Side-chain replacements in a minibinder against a siphovirus Gp157 family protein

The target is a siphovirus Gp157 family protein: MATLYELTGQAAQLMELLEAGEIDEQTVQDTLDSMMVPEKLEDYGMVIRQLTADVEDYKREKEFFADKQRRADNAIKRMKKTLGRFVLTSTSSKSVDVFNLAAVPAEYMQPQPPKVDKQSIRNALLAGETVAGAALIETPGCVIK

The starting minibinder is: SAIEAFLERLLEIAEDMLAIVEKLEASGEMSPEDREQAQEMKADLRESIEILRELLRKQRAREAAKAS

This is the structural model for those sequences.
């Protein structure tokens, strides 16, 4: 690193002398060649390009395995959520046991099972009223005329 | 020219080195000691790049003047 900075400074000094007319281009070229810099710089550049490629390869590999870990974690979370629902469904049930019917207050007693009065519901719906749990439906048919 | 080729090669190396240091810093995996050294390296590299770009501009201008 310091070598590159020093070589840059030396090249700048040579170019200043060239610009001032104190040396010619051949002298600059001969001086730069004598420094044995071009061969050393090419070796340096090759090493840097190789290291750059290695870093990119390791980064891609690191990202690949991080993604696999994330996918596995998400799958585990989904399985735990599903298992929790199954456990809750299979472990809890409550029912009412009527052990003395005569003692049950009338407010919890149902009279005879009600029958749906479809005619009254139909009349209300045709009049534009809304009846919860019921609706008019049209059965497909063909009428010509 | 040989002078232009030399300057271009030196500039390419400096730019490659700067890019590597910047990538390593972006990874966030440098120790505090390495990070301080990286700042010094980047400062040196940026200065070298600026100098080399100016030298190359001047050399290309000199060569263009000789071609006319």
């Amino acid at each position: 690193m310091a070598t590159l900075y020093e070589l840059t400074g030396q090249a700048a000094q040579l170019m200043e002398l060239l610009e001032a007319g104190e040396i010619d281009e051949q002298t600059v070229q001969d001086t730069l060649d004598s420094m044995m810099v071009p061969e050393k710089l090419e070796d340096y550049g090759m090493v840097i390009r190789q290291l750059t490629a290695d870093v990119e390869d390791y980064k891609r590999e690191k990202e690949f395995f991080a993604d696999k870990q994330r996918r596995a974690d998400n799958a585990i979370k989904r399985m735990k959520k599903t298992l929790g629902r199954f456990v809750l469904t299979s472990t809890s049930s409550k029912s009412v046991d009527v052990f003395n019917l005569a003692a049950v207050p009338a407010e919890y007693m149902q009279p005879q099972p009600p029958k749906v009065d479809k005619q009254s519901i139909r009349n209300a719906l045709l009049a534009g009223e809304t009846v919860a749990g019921a609706a008019l439906i049209e059965t497909p048919g063909c009428v010509i005329k | 020219s040989a002078i232009e080729a030399f300057l271009e090669r030196l500039l390419e190396i400096a730019e490659d080195m700067l890019a590597i240091v910047e990538k390593l810093e972006a990874s966030g995996e440098m120790s505090p000691e390495d990070r301080e050294q990286a700042q010094e390296m980047k400062a040196d590299l940026r200065e070298s790049i600026e100098i080399l770009r100016e030298l190359l501009r001047k050399q290309r201008a000199r060569e263009a003047a000789k071609a006319s």

All structures and binding effects described here are computed, not measured.

The first candidate makes the binder replacements Phe6Leu, Glu29Arg and Glu47Lys. The original residues respectively touch target Leu32 and Val37, form a salt bridge with target Lys62, and hydrogen-bond to target Tyr5. Following these replacements, the binder is predicted to bind about as tightly as the starting design, which remains the baseline, the best design so far. In a shifted pose, Leu6 meets target Leu32 and Met36. The salt bridge and hydrogen bond disappear, suggesting that neither is essential here.

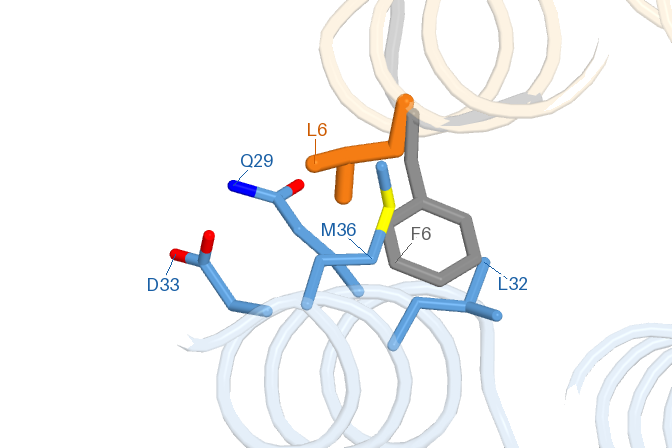
Phe6Leu near target Leu32 and Met36, with the old side chain gray, the new one orange and target residues blue. Each close-up shows one of several predicted models, with close polar atoms joined by dashes; the description keeps to bonds found in a majority of the models.

Next come Met17Phe, Met41His and Lys58Arg. Met17 rests on target Ile48, Met41 has no stable partner, and Lys58 pairs with target Glu19. Once these are introduced, the modelled interaction persists essentially unaltered. Phe17 spreads across target Tyr44, Val47, Ile48 and Leu51, His41 reaches target Val143, and Arg58 keeps the salt bridge. The contacts do not explain why broader packing brings no gain.

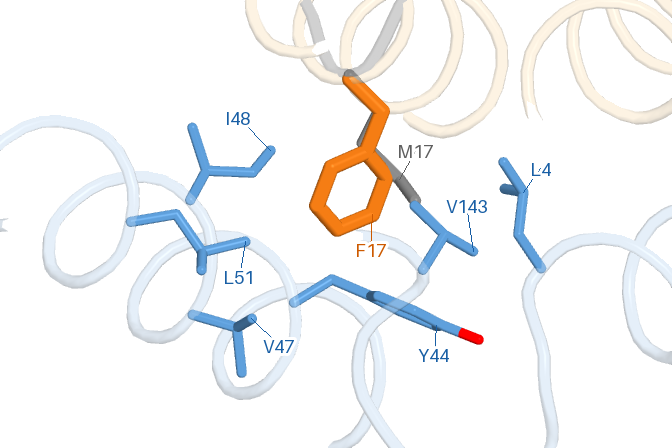
Met17Phe beside target Tyr44, Val47, Ile48 and Leu51.

Met17Ala, Lys23Glu and Leu52Asn alter residues that meet target Ile48, Glu56 and Thr8, respectively. This binder is a predicted hit comparable to the baseline. Ala17 only grazes the target, Glu23 loses the salt bridge, and Asn52 hydrogen-bonds to target Thr8. Size at position 17 seems to matter little in this baseline.

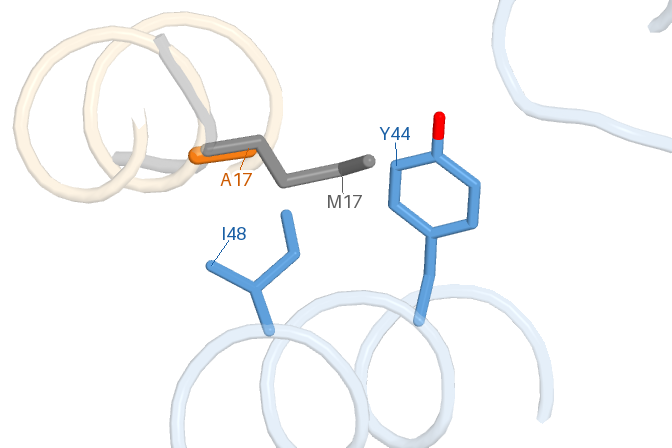
Met17Ala beside target Tyr44 and Ile48.

Another candidate combines Arg9Gln, Glu47Asp and Leu55Lys. Arg9 lies near the like-charged target Arg49, Glu47 contacts target Tyr5, and Leu55 covers target Ala11, Ala12 and Met15. Predicted affinity is roughly at parity. The pose moves, Gln9 and Asp47 lack steady partners, and Lys55 forms salt bridges with target Glu16 and Glu19, perhaps offsetting the lost contacts.

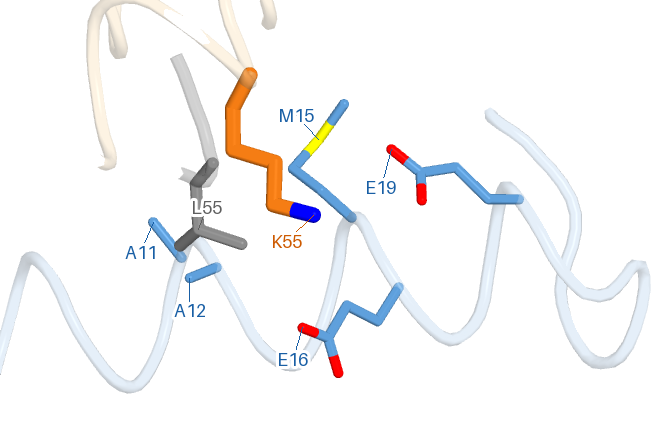
Leu55Lys near target Ala12, Met15, Glu16 and Glu19.

Asp44Tyr, Ile51Ser and Lys58His lie in the second helix, where the old residues respectively graze target Tyr5, rest on Thr8 and pair with Glu19. With them, the binder is expected to bind much as before. As the pose shifts, the new tyrosine hydrogen-bonds to target Tyr44 and the backbone of target Leu4 and Tyr5, while Ser51 and His58 scarcely reach the target. Gains and losses may cancel.

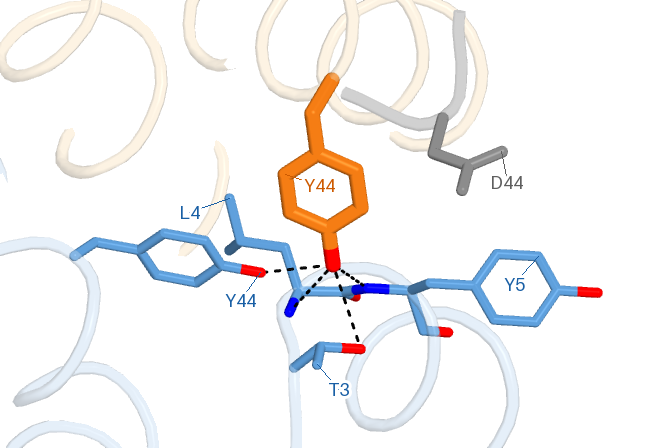
Asp44Tyr among target Thr3, Leu4, Tyr5 and Tyr44.

Arg9Tyr, Lys23Tyr and Glu47Tyr replace charged residues facing target Arg49, Glu56 and Tyr5. Together they have no appreciable effect on predicted binding. Tyr9 brushes target Val37, Tyr23 finds no lasting partner, and Tyr47 lies against target Tyr5. The rings probably bury little additional surface.

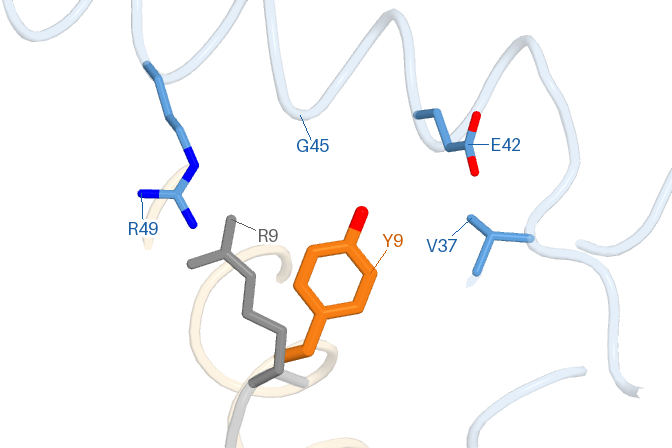
Arg9Tyr near target Val37, Glu42, Gly45 and Arg49.

Leu45Arg, Ile51Thr and Arg62Asp change second-helix residues that respectively graze target Leu4 and lean on Thr8 and Leu18. Following these replacements, the binder is predicted to bind far less tightly. No reliable pose emerges, so contacts cannot explain the loss. Asp62 might be repelled by nearby target Glu19 and Glu25, and Arg45 might bring charge to a nonpolar patch.

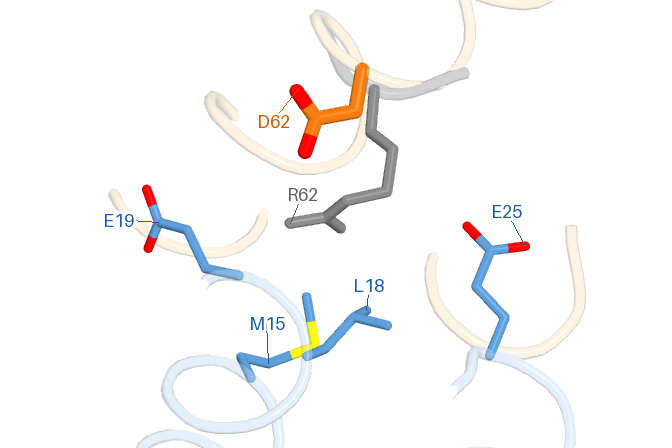
Arg62Asp laid onto the baseline pose, near target Leu18, Glu19 and Glu25.

The next candidate carries Ile3Ala, Arg9Leu and Glu47Tyr. Ile3 nestles against target Glu25, Val28 and Gln29, while the others face target Arg49 and Tyr5. Once these are introduced, the computed interaction weakens, and the binder cannot be placed with confidence. Since Tyr47 and other changes at position 9 are tolerated in earlier candidates, lost isoleucine packing is the likeliest cause.

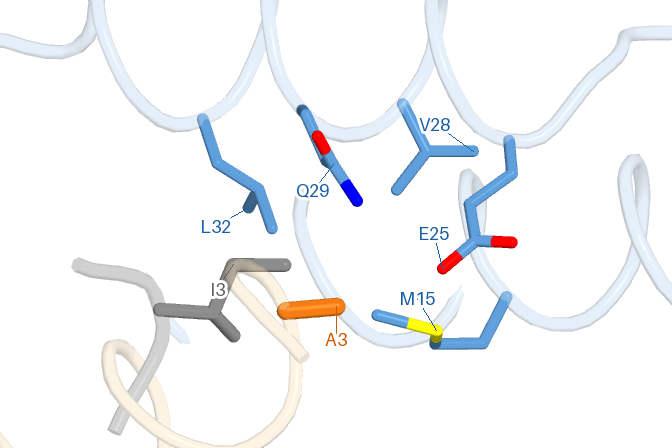
Ile3Ala near target Glu25, Val28, Gln29 and Leu32.

Leu10Phe and Met17Gln in the first helix come with Met30Leu in the loop. Leu10 touches target Leu4 and Leu41, Met17 touches target Ile48, and Met30 has no stable partner. This binder is a far stronger predicted hit and becomes the baseline. In a shifted pose, Phe10 covers target Val37, Pro38 and Leu41, Gln17 hydrogen-bonds to the backbone of target Leu41, and Leu30 reaches target Val55. Binder Val21 and Leu24 also engage target Ile48 and Leu51. Hydrophobic contact extended along the helix plausibly explains the gain, though no single replacement can be credited.

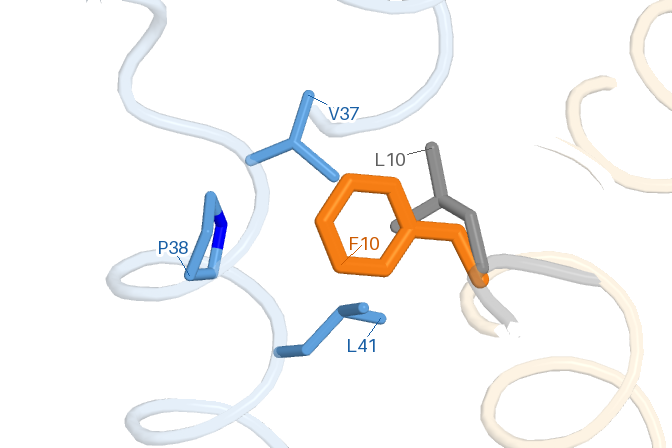
Leu10Phe beside target Val37, Pro38 and Leu41.

Glu47Met comes alone, at a glutamate that now lies against target Tyr5 without a hydrogen bond. The variant shows a predicted affinity gain and is carried forward. Met47 keeps the contact, and binder Glu29 additionally touches target Lys59. A flexible, uncharged side chain probably suits the tyrosine ring and costs less to remove from water than a carboxylate.

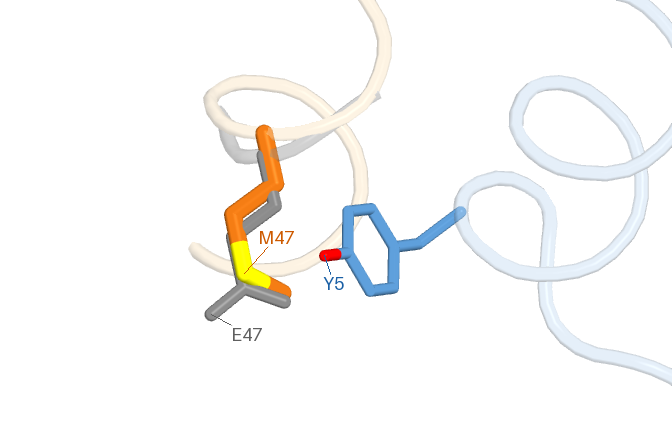
Glu47Met beside target Tyr5.

Phe6Met, Phe10Tyr and Met41Trp follow. Phe6 touches target Leu32 and Val37, Phe10 covers target Val37, Pro38 and Leu41, and Met41 now sits on target Tyr44, Val47 and Ile48. With these, the binder is expected to bind far less avidly. Met6 trades target Val37 for Asp33, Tyr10 keeps the same partners, and Trp41 trades target Ile48 for Leu51. Binder Leu30 and Gln37 lose packing. The bulky indole may wedge the surfaces apart, or the new hydroxyl may be poorly accommodated.

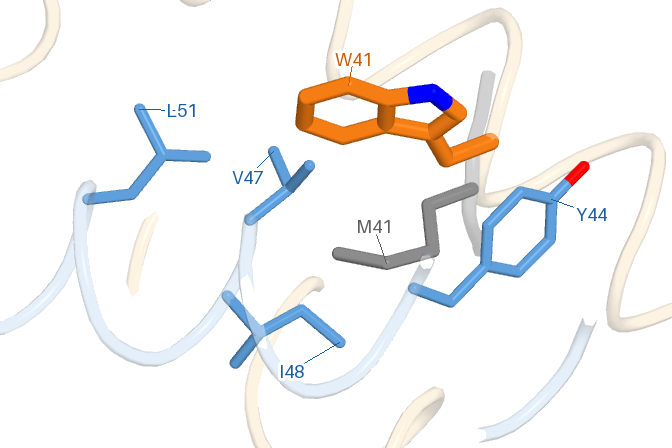
Met41Trp among target Tyr44, Val47, Ile48 and Leu51.

Another candidate has Ile3Asn, Ile20Tyr and Lys66Tyr. Ile3 occupies a patch including target Met15, Val28 and Leu32, Ile20 touches target Ile48, and Lys66 pairs with target Glu25. The combination greatly weakens predicted binding and leaves no trustworthy pose. A polar amide in a largely nonpolar patch is a plausible cause, consistent with the Ile3Ala candidate, but the other replacements may contribute.

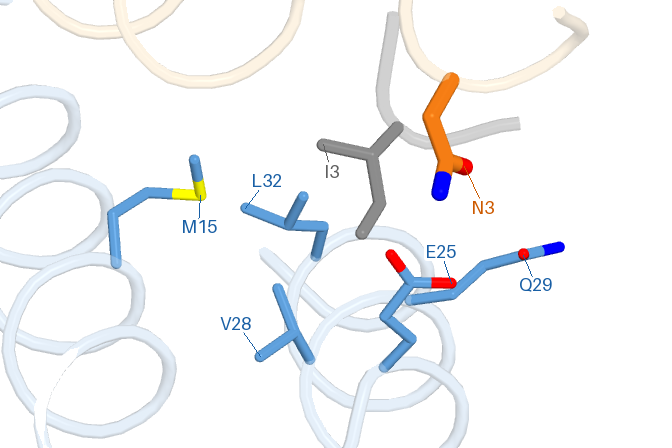
Ile3Asn laid onto the baseline pose, near target Met15, Val28 and Leu32.

Next are Leu7Phe, Leu24Ile and Glu29Asp. Leu7 has no steady partner, Leu24 touches target Leu51 and Thr52, and Glu29 lies along target Val55 and Lys59 while pairing with Lys62. Following these replacements, the binder is predicted to bind more tightly, and it becomes the baseline. Phe7 reaches target Met15 and Leu32, Ile24 retains target Leu51, and Asp29 meets target Tyr58 while preserving the salt bridge. The added nonpolar contact at position 7 may contribute, although it is not tested alone.

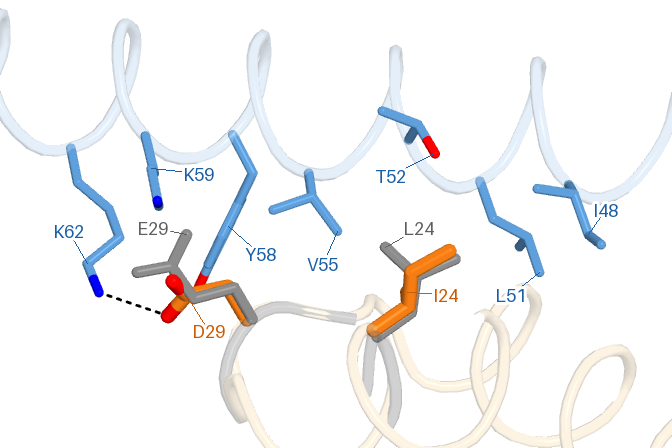
Glu29Asp and Leu24Ile near target Leu51, Val55, Tyr58 and Lys62.

Phe7Tyr, Phe10Trp and Ser31Trp change the ring on target Met15 and Leu32, the ring on target Val37, Pro38 and Leu41, and an unengaged loop serine. Once they are introduced, the modelled interaction strengthens, and all are retained. Tyr7 keeps target Leu32, Trp10 spans target Leu32, Val37 and Leu41, and Trp31 lies against target Tyr58 and Glu61. The indoles probably help anchor widely separated parts of the interface.

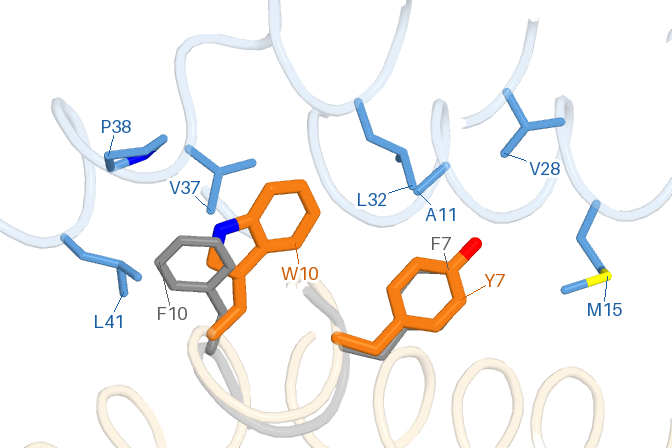
Phe10Trp and Phe7Tyr near target Met15, Leu32, Val37 and Leu41.

Gln17Phe, Trp31His and Asp44Trp come together. Gln17 bonds to the backbone of target Leu41, and Trp31 covers target Tyr58 and Glu61. Asp44 by now hydrogen-bonds to target Tyr44 and the backbone of target Leu4 and Tyr5. This binder is a far weaker predicted hit than the baseline. The pose shifts, with Phe17 touching only target Ile48, Trp44 only target Tyr5, and His31 disengaged. Aromatics at positions 17 and 44 are tolerated in the starting design, so any cost here probably reflects hydrogen bonds acquired since.

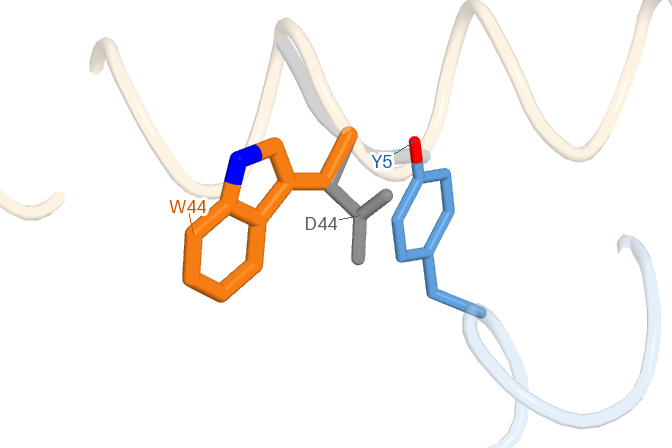
Asp44Trp beside target Tyr5.

Ile24Leu, Trp31Ser and Met41Asp alter the residues on target Leu51, on target Tyr58 and Glu61, and on target Tyr44, Val47 and Ile48. The variant shows a large predicted affinity loss. The binder shifts, and none of the new residues holds a stable contact. Leu24 and Ser31 occur in earlier baselines, so these reversions may merely surrender gains, while Asp41 likely adds the penalty of a charge facing a hydrophobic surface.

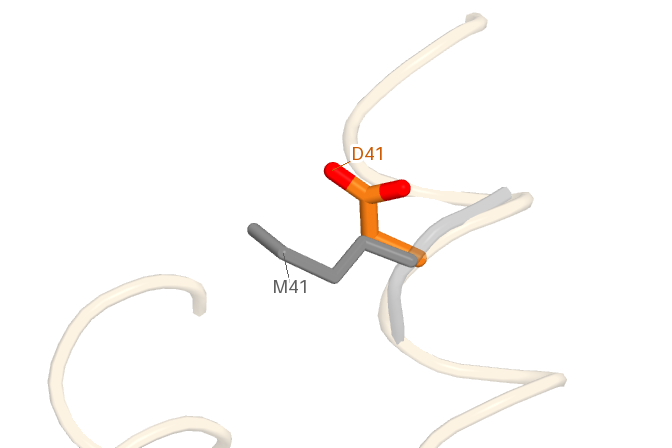
Close-up of Met41Asp, with the baseline laid onto the new pose.

Gln17Glu, Gln37Asn and Ile51Arg affect residues that respectively bond to the backbone of target Leu41, touch target Val47, and rest on target Tyr5 and Thr8. With them, the binder is expected to bind about as before, and the baseline stands. Glu17 bonds to the backbone of target Gly45 instead, Asn37 loses contact, and Arg51 retains the packing while hydrogen-bonding to target Tyr5. Arginine's long aliphatic stem seems able to stand in for isoleucine.

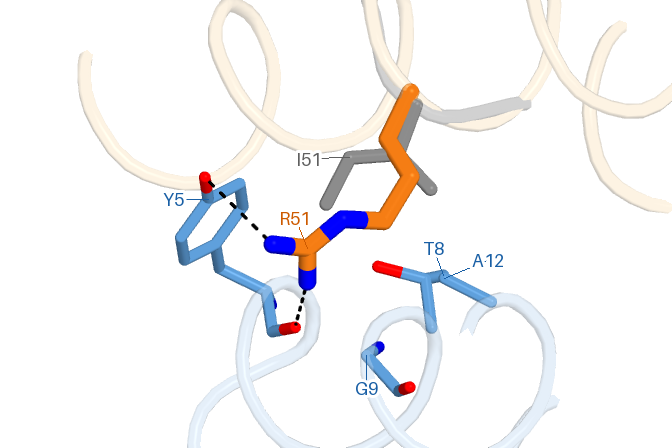
Ile51Arg near target Tyr5, Thr8, Gly9 and Ala12.

Another candidate carries Ala14Val, Ile24Ala and Leu52Phe. Ala14 grazes target Leu4 and Leu41, Ile24 touches target Leu51, and Leu52 touches target Thr8. The set greatly weakens predicted binding. Val14 brushes target Leu4, Ala24 still meets target Leu51, and Phe52 adds target Ala11, so local contacts explain little. Binder Asp29, Gln37 and Asp44 each lose an interaction, suggesting that redistributed bulk disturbs the wider fit.

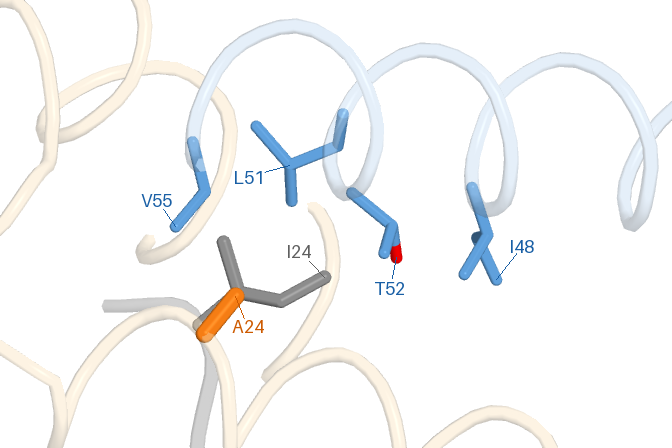
Ile24Ala near target Ile48, Leu51, Thr52 and Val55.

Ala38Leu, Met41Gln and Asp44Lys run along the second helix. Ala38 grazes target Leu51, Met41 covers target Tyr44, Val47 and Ile48, and Asp44 hydrogen-bonds to target Leu4, Tyr5 and Tyr44. Following these replacements, the binder is predicted to bind far less tightly. Leu38 and Gln41 make no lasting contact, and Lys44 merely rests on target Tyr5. Lysine cannot accept hydrogen bonds from backbone amides as aspartate can, and glutamine is probably too polar for the methionine's site.

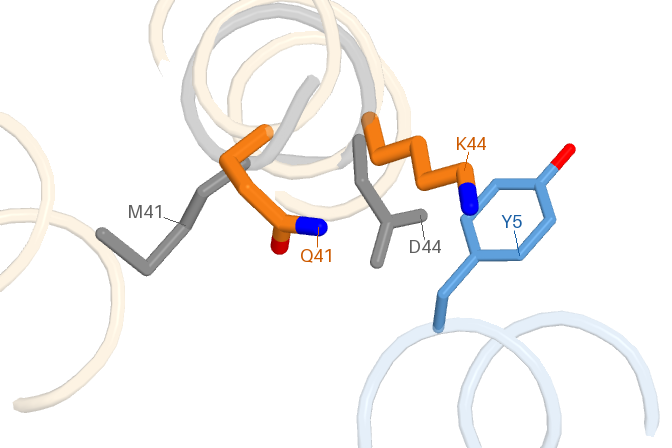
Asp44Lys and Met41Gln, shown with target Tyr5.

The best design overall carries Leu7Tyr, Leu10Trp, Met17Gln, Leu24Ile, Glu29Asp, Met30Leu, Ser31Trp and Glu47Met. It has a confidently modelled interface and is predicted to bind far better than the starting design. Its sequence is: SAIEAFYERWLEIAEDQLAIVEKIEASGDLWPEDREQAQEMKADLRMSIEILRELLRKQRAREAAKAS

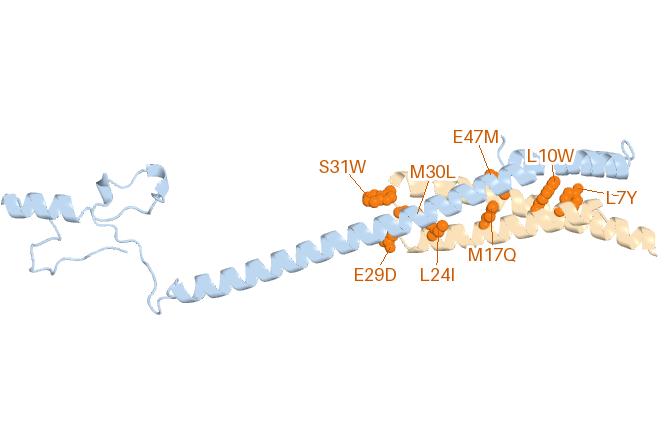
The final complex, with the target pale blue, the binder pale orange and side chains that differ from the start as orange spheres.

The predictions favor a binder that engages this target with both helices and the loop between them, although only Glu47Met is tested in isolation. In the first helix, they favor Ile3 against target Val28 and Leu32, aromatics at positions 7 and 10 near target Leu32, Val37 and Leu41, and a hydrogen-bonding glutamine or glutamate at 17. Aliphatic residues at 20, 21 and 24 cover target Ile48 and Leu51. In the loop, they favor an acid at 29 facing target Lys62, leucine at 30 on target Val55, and tryptophan at 31 on target Tyr58.

In the second helix, the favored pattern is Met41 on the hydrophobic patch around target Val47, Asp44 at the backbone of target Leu4 and Tyr5, Met47 on target Tyr5, and basic residues at 58, 62 and 66 near target Glu19 and Glu25. Position 51 appears more permissive. The predictions disfavor combinations that shrink Ile3 or make it polar, put polar or very bulky residues at an engaged position 41, strip Asp44 of its hydrogen bonds, or reverse the charge at 62. Aromatic bulk alone is no guarantee: phenylalanine and tryptophan at position 10 accompany predicted gains, whereas tyrosine there accompanies a large loss.